# Shaping a helical minibinder against BtrW

The target is BtrW, a serine/threonine-protein kinase from *Tropicibacter*, possibly represented here by a single domain. Its binding site spans helices and loops, mixing hydrophobic side chains with many acidic ones.

Target sequence: MKAEQHGDGSITIRCVLSSTAEDVRAALAGINDLLIKHGRPPGLGDMWELALAEVLNNVVEHAYRDRSDGEIRVDLKFADSCLRARIVDFGAPMPGGVPPCGKMADLDVPTEDLPEGGFGWFLIRSLANRLTYHQCDGANHLTLEIPLQCEDNSA

Starting minibinder, 94 residues: SKKKMKKLRKRLKKRLDRFMKRVKKVFVNNKELQEKIKEFLEKIMDRAEKMKDEERLKRYVERVEKFLDRLDMRMDDMEERYKKKKKKKGKDKN

Predicted starting complex, target first:
């Protein structure tokens, strides 16, 4: 896992993890450790960790299911007002839980047709400014933009 | 069957209310997020009220509970990390 601080104050973080819940948790802890080391500690009320955790857990459960050796690539940019994240996996494509053209799957579909992680995607849609998904050359590309709140002003 | 479905909906309502209480505590400074999550939880409950099949409702309730448990675990990690940061800041970082 590598972090890089840029002249505009933004921090980029790159990591690769295996498709296990343990690796997701470790990656999130590592991202927070790097943010602290670069003088950008997260506050309690930041929604980015909740959203990113749900995205990564959905990739583990949906794209890779029972596989623990699946690769997940994570590229993060923490800017002043938003996090931009790009997540790449090589597992099964999402069956309409995240629309390819920016449309969100509707919870009005029958319950048996709601994909695993459907609840997660509805939550992520509520938190994200932008969510795009496409498949290219056997890889699934997910990009999201999460607002960063300035609620840490009291500390 | 109808009695069991009523019990399942009551179980779900209690779980959603408990989660919303936690959201208000964890995200106390983010009222917009609280409202977005509240609306999301209301849609979950509304769907459960419209279901007619007991087995489908049972699976739905279990899937929602598993999802909320995962979010609770994430919020546990966030709160614990924040407490550690606050403790170090009060001791020696100035």
């Amino acid at each position: 896992m590598k972090a890089e601080q840029h002249g505009d104050g933004s921090i980029t973080i790159r990591c690769v993890l295996s498709s296990t819940a343990e690796d997701v948790r470790a990656a999130l802890a590592g991202i927070n450790d790097l943010l602290i080391k670069h003088g950008r500690p997260p506050g309690l009320g930041d929604m980015w960790e909740l959203a990113l955790a749900e995205v990564l857990n959905n990739v583990v459960e949906h794209a890779y299911r029972d596989r623990s050796d699946g690769e997940i690539r994570v590229d993060l940019k923490f800017a002043d007002s938003c996090l931009r994240a790009r997540i790449v996996d090589f597992g099964a494509p999402m069956p309409g839980g995240v629309p390819p053209c920016g449309k969100m799957a509707d919870l009005d579909v029958p319950t048996e047709d709601l994909p695993e992680g459907g609840f997660g995607w509805f939550l992520i849609r509520s938190l994200a400014n932008r969510l795009t998904y496409h498949q290219c050359d056997g890889a699934n590309h997910l990009t999201l933009e999460i607002p960063l709140q300035c609620e840490d002003n009291s500390a | 069957s109808k009695k069991k479905m009523k019990k399942l909906r009551k179980r779900l309502k209690k779980r959603l209310d408990r989660f919303m209480k936690r959201v208000k505590k964890v995200f106390v400074n983010n009222k917009e997020l609280q409202e977005k999550i509240k609306e999301f939880l209301e849609k979950i409950m509304d769907r459960a009220e419209k279901m007619k099949d007991e087995e489908r409702l049972k699976r739905y309730v279990e899937r929602v509970e598993k999802f909320l448990d995962r979010l609770d675990m994430r919020m546990d990690d966030m709160e614990e990390r924040y407490k550690k940061k606050k403790k170090k800041k009060g001791k020696d970082k100035n």

All structures and effects described here come from a structural model, so they are plausible predictions that no experiment has checked. Target residues are always labelled as such; all others belong to the binder. Each variant is built on, and compared with, the best design so far.

## The charged face of helix 3

The first variant is I37V+M51S+R70K. Ile37 grazes target Leu123, Met51 rests on target Thr111, and Arg70 forms salt bridges with target Glu54 and Glu61. Predicted affinity is lower. None of the replacements holds a steady contact, so lost packing, lost charge pairing or both may be responsible.

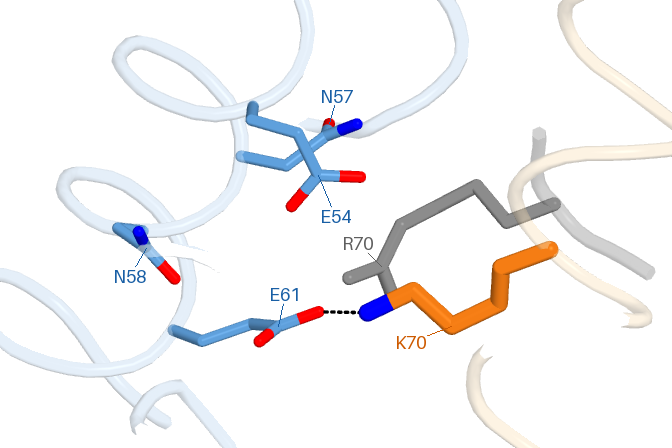
R70K near target Glu54 and Glu61, with the old side chain gray, the new one orange and target residues blue. Each close-up shows one of several predicted models, with close polar atoms joined by dashes; the description keeps to bonds found in a majority of the models.

In N29R+E79P+R81T, Asn29 starts without a steady partner, Glu79 brushes target Leu44, and Arg81 pairs with target Glu49. The predicted effect is strongly negative. Arg29 reaches target Glu151, but the binder shifts and Thr81 cannot keep the salt bridge. Proline, lacking a backbone hydrogen-bond donor, may also distort helix 3.

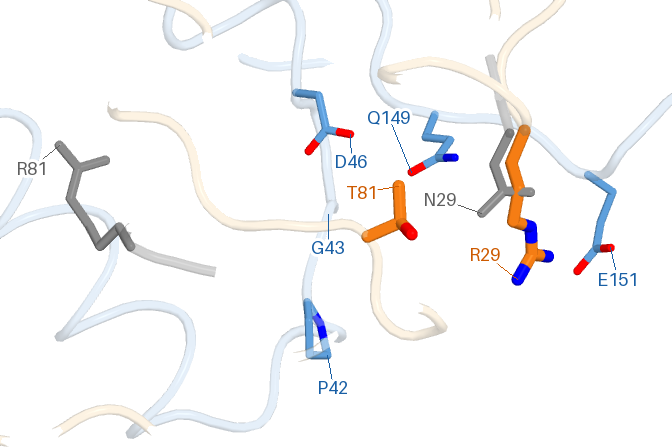
N29R and R81T in superposed designs, near target Pro42, Gln149 and Glu151.

R74K+Y82E alters Arg74, which lies across target Leu28, Leu50 and Ala53 and pairs with target Glu49, and Tyr82, which touches target Leu44. This is predicted to impair binding. Glu82 still meets the same leucine, while Lys74 keeps the salt bridge but loses the hydrophobic contacts, suggesting that charge alone is insufficient here.

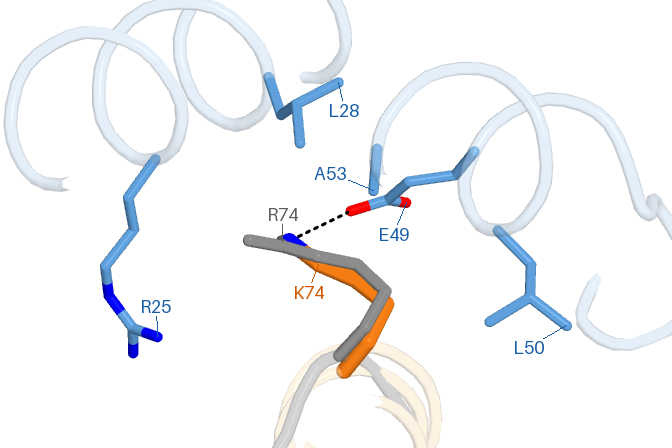
R74K beside target Leu28, Glu49, Leu50 and Ala53.

R70Y+R74S+K89Y replaces the arginines facing target Glu49, Glu54 and Glu61, plus the unengaged Lys89. Predicted binding is reduced. Tyr70 meets target Asn57, Tyr89 meets target Ile36, and Ser74 hardly reaches the surface. The new packing probably fails to repay what the arginines supplied.

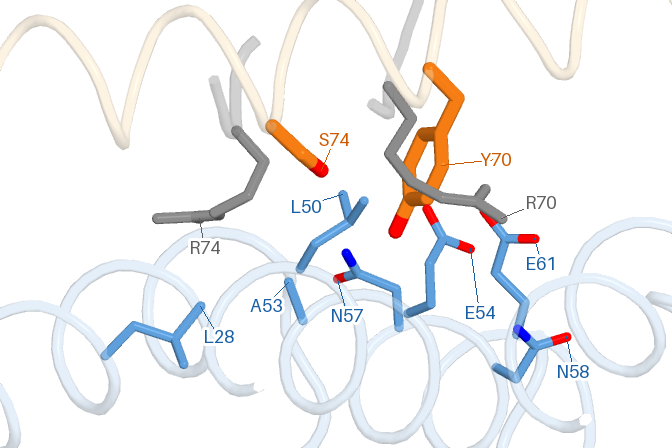
R74S and R70Y near target Ala53, Glu54, Asn57 and Glu61.

## The rim and the binder's loop

E32L+F40V+R81Y changes Glu32, which has no steady contact, Phe40 against target Phe122, and Arg81 against target Asn32 and Glu49. Predicted affinity is higher, and all three mutations are carried forward.

Leu32 now covers target Met47, and Val40 touches target Phe122 and Leu123. Tyr81 lies against target Asn32 and Ile36 and hydrogen-bonds to target Asp33, which also pairs with Lys85. Tyrosine plausibly suits this mixed surface by offering both a ring and a hydroxyl, though no single mutation can take the credit.

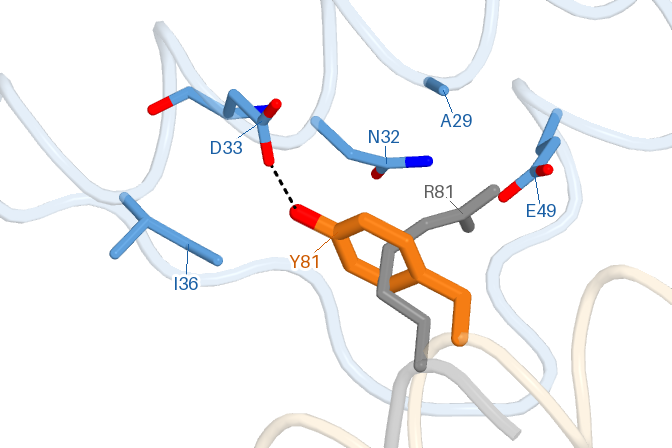
R81Y among target Asn32, Asp33, Ile36 and Glu49.

Next comes N30D+E55K+V64A. Loop residue Asn30 hydrogen-bonds to the backbone of target Gly45, Glu55 has no steady partner, and Val64 touches target Phe119. Predicted binding is improved, making this the best design so far.

Ala64 retains its contact and Lys55 stays unengaged. Asp30 hydrogen-bonds to target Gln149 and the backbone of target Asp46 and Met47. A carboxylate is a good acceptor for backbone NH groups, which may outweigh repulsion from the neighbouring acid.

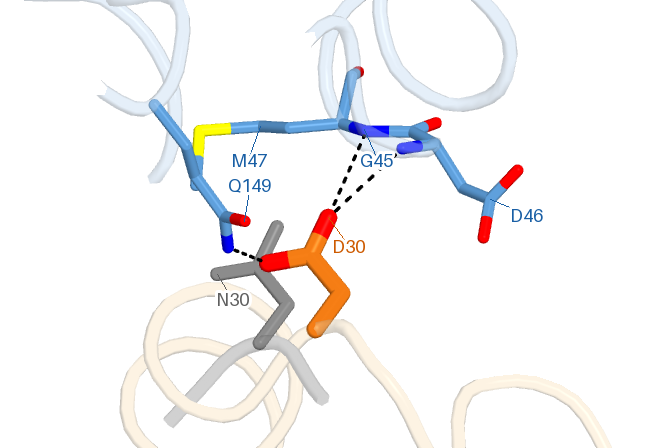
N30D beside target Gly45, Asp46, Met47 and Gln149.

## The hydrophobic centre and its borders

R70L+L71F+R74H acts on Arg70, now paired with target Glu61, Leu71 on target Leu123, and Arg74 on target Ala53. By the model, this variant is far less likely to bind. It cannot be placed reliably, so its contacts are unknown. A lost salt bridge and crowding by phenylalanine are both possible causes.

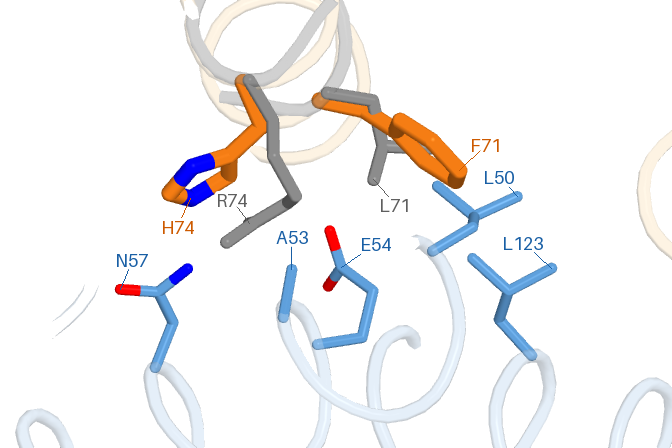
R74H and L71F near target Leu50, Ala53 and Leu123.

F27E+Y60L+R70Y replaces Phe27, against target Asp46 and Leu50, Tyr60, against target Phe119, and the salt-bridging Arg70. Predicted affinity is much lower, and no dependable arrangement emerges. Glu27 would put negative charge beside an acid and a leucine, while the other mutations could sacrifice aromatic packing and charge pairing.

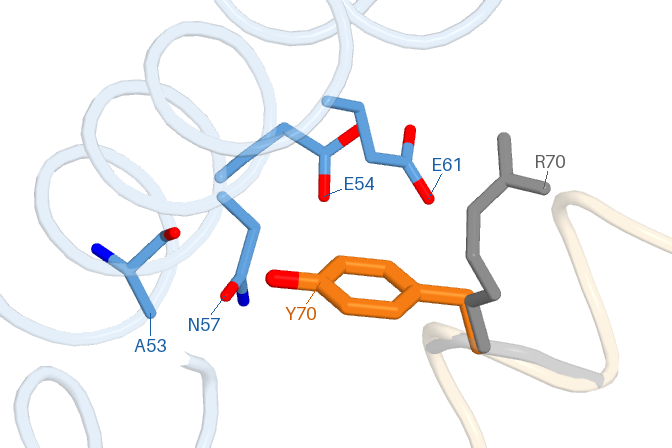
R70Y in superposed designs, near target Glu54, Asn57 and Glu61.

In L33K+L71V+R74P, the original Leu33 nestles among target Asp46, Met47, Leu50 and Leu127, while Leu71 and Arg74 meet target Leu123 and Ala53. The predicted effect is severely negative, with no trustworthy placement. Lysine in a mostly oily pocket and proline within a helix are both plausible liabilities.

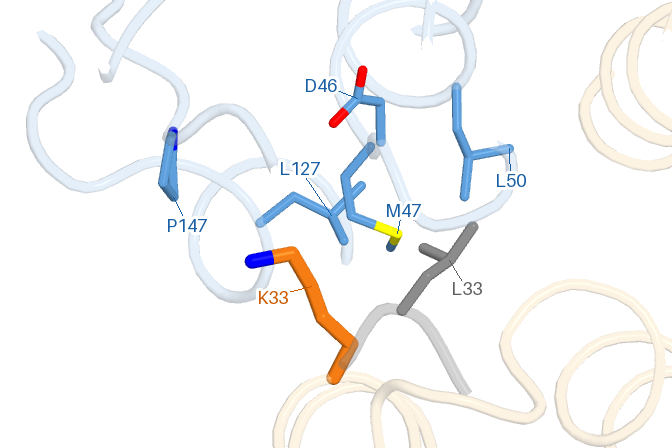
L33K among target Asp46, Met47, Leu50 and Leu127.

V40I+A64L+R70H changes Val40 on target Phe122 and Leu123, Ala64 on target Phe119, and Arg70 opposite target Glu61. Predicted binding is greatly reduced, and the geometry is uncertain. Leu64 may crowd the interface, and the shorter, mostly neutral histidine is unlikely to preserve the salt bridge.

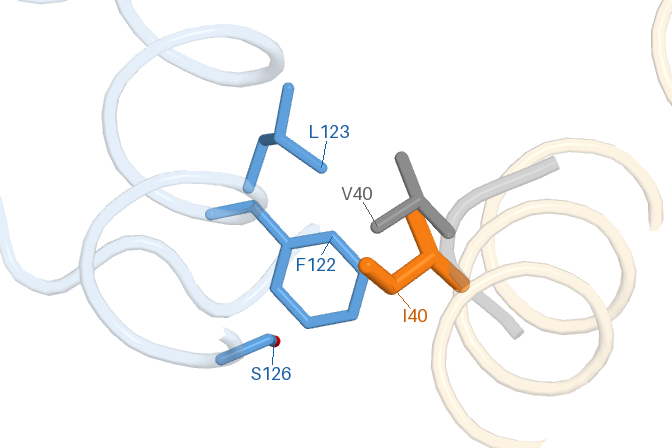
V40I beside target Phe122, Leu123 and Ser126.

L33Y+R47E revisits the Leu33 pocket and changes Arg47, which touches target Leu114 and hydrogen-bonds to the backbone of target Leu107. The pair is predicted to impair binding sharply. Glu47 has no steady contact, probably because it cannot donate a hydrogen bond to a backbone carbonyl. Tyr33 keeps the hydrophobic partners, but nearby Asp30 and Leu32 lose contacts, hinting that its bulk displaces them.

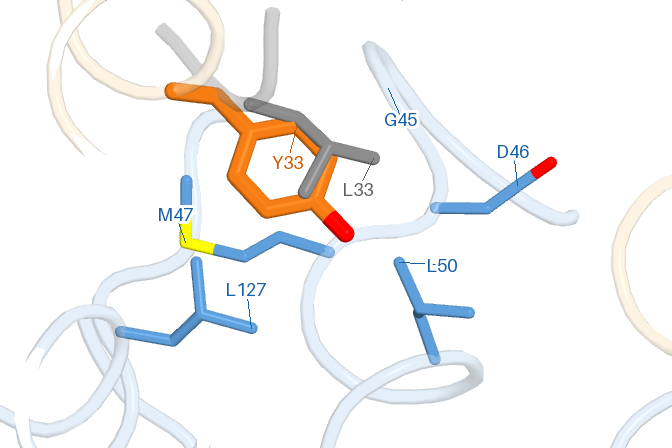
L33Y near target Met47, Leu50 and Leu127.

F67K+Y81M exchanges Phe67, seated on target Phe119, Gly120 and Leu123, and Tyr81, hydrogen-bonded to target Asp33. Predicted affinity is far lower. The binder shifts, Lys67 pairs with target Glu54 and Glu61, and Met81 touches target Asn32 and Pro42. New salt bridges apparently cannot make up for the rings' packing and the tyrosine's hydrogen bonds.

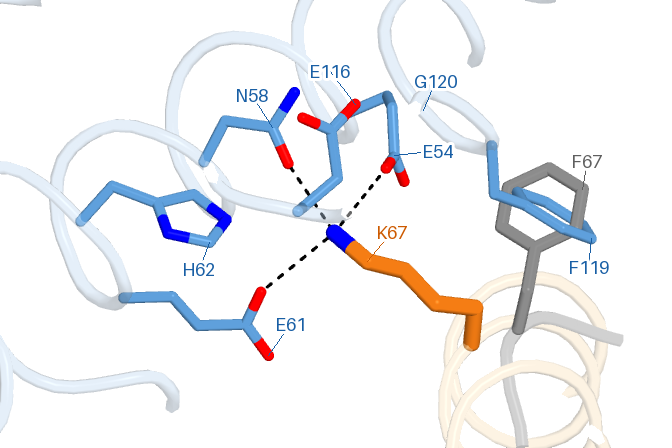
F67K near target Glu54, Glu61, Phe119 and Gly120.

R63K+L71A involves Arg63, which skims target Thr111, Glu116 and Phe119, and Leu71, against target Leu123. The model finds this variant much less likely to bind and gives it no reliable position. Alanine may leave a hydrophobic gap, although a cost from Lys63 cannot be excluded.

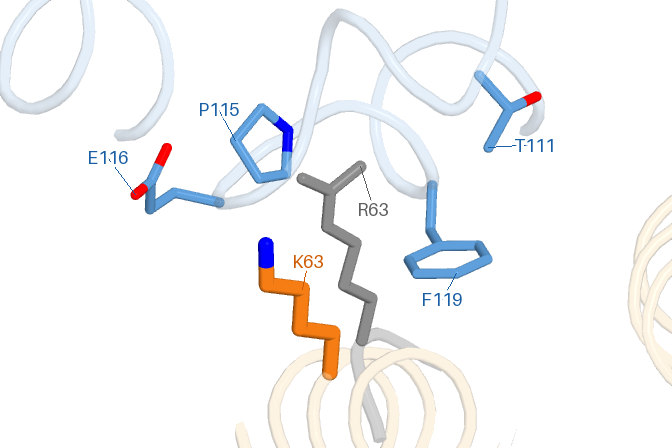
R63K near target Thr111, Glu116 and Phe119.

## Along the target's acidic helix

R74I+Y82K replaces Arg74, on target Ala53, and Tyr82, only loosely touching target Asp46 and nearby residues. The predicted effect is positive, and both mutations are kept. Ile74 maintains the alanine contact, and Lys82 forms a salt bridge with target Asp46. The gain may come from that pairing, from matching a nonpolar side chain to alanine's methyl group, or from both.

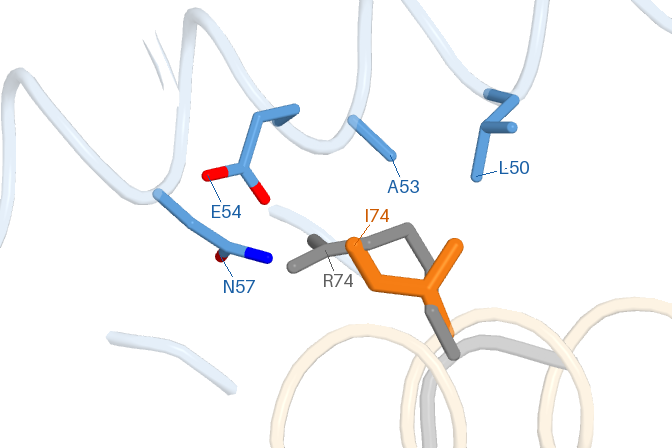
R74I beside target Leu50, Ala53 and Glu54.

In M20L+R70K+K85N, Met20 has no steady contact, Arg70 again bridges target Glu54 and Glu61, and Lys85 pairs with target Asp33. Predicted binding is essentially unchanged, and the mutations are not adopted. Lys70 holds target Glu61, Asn85 loses the salt bridge, and Tyr81 regains a lapsed contact with target Ile36. Lysine thus seems tolerable at position 70 when it still reaches an acid.

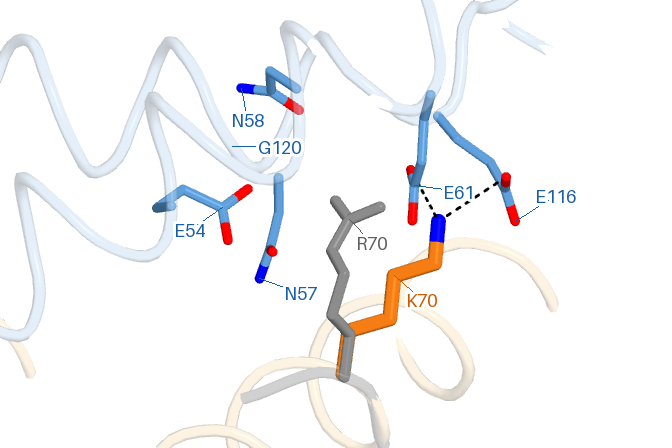
R70K near target Glu54, Asn57 and Glu61.

D30E+L32M+I74H alters Asp30, bonded to the backbone of target Asp46 and Met47, Leu32 on target Met47, and Ile74 on target Ala53. Predicted affinity is lower. Met32 and His74 keep those partners, but Glu30 loses the bond to target Met47, and Phe27 and Leu33 leave target Leu50. The longer acid may push the loop out of register.

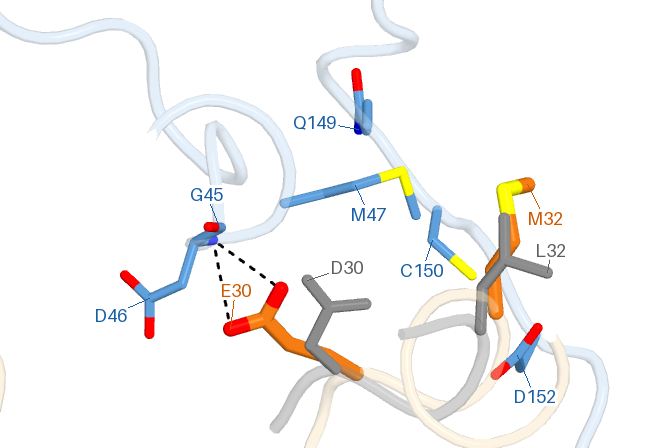
D30E and L32M near target Gly45, Asp46 and Met47.

K31T+K43R+M78R changes the unengaged Lys31, Lys43 on target Phe122, and Met78 against target Asp46 and Glu49. The combination is predicted to impair binding. Thr31 stays free and Arg43 keeps its contact. Arg78 pairs with those acids, but Lys82 loses its salt bridge and Phe27 and Asp30 lose contacts, so arginine may be competing with its neighbours.

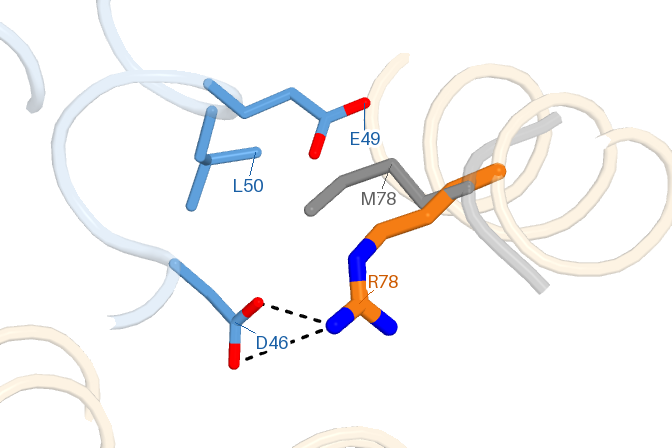
M78R beside target Asp46, Glu49 and Leu50.

## The whole interface

The best design overall carries N30D+E32L+F40V+E55K+V64A+R74I+R81Y+Y82K. Its predicted affinity is much higher than the starting design's, and its interface is modelled with confidence.

Final sequence: SKKKMKKLRKRLKKRLDRFMKRVKKVFVNDKLLQEKIKEVLEKIMDRAEKMKDEKRLKRYVERAEKFLDRLDMIMDDMEEYKKKKKKKKGKDKN

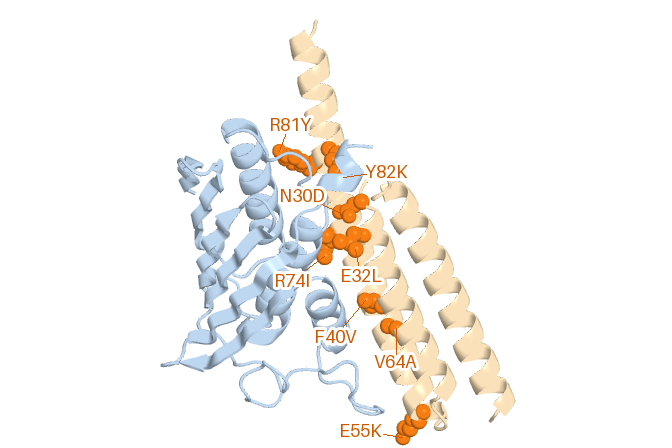
The final complex, with the target pale blue, the binder pale orange and mutated side chains as orange spheres.

The predictions favor a hydrophobic centre, with Phe67, Leu71, Tyr60 and the compact Val40 and Ala64 covering target Phe119, Phe122 and Leu123. Alongside, Phe27, Leu32 and Leu33 cover target Met47, Leu50 and Leu127, and Ile74 meets target Ala53.

Around that centre, they favor polar groups with suitable reach: Asp30 and Arg47 for the target's backbone, Tyr81 for target Asp33, Lys82 for target Asp46, and a positive charge at position 70 for target Glu61.

Because mutations come in groups, these individual preferences remain inferences. The predictions argue against charging positions 27, 33 or 67, shrinking Leu71, placing a bulky residue at 64, lengthening Asp30 or putting proline in helix 3. They also discourage adding a salt bridge at the expense of existing packing and hydrogen bonds.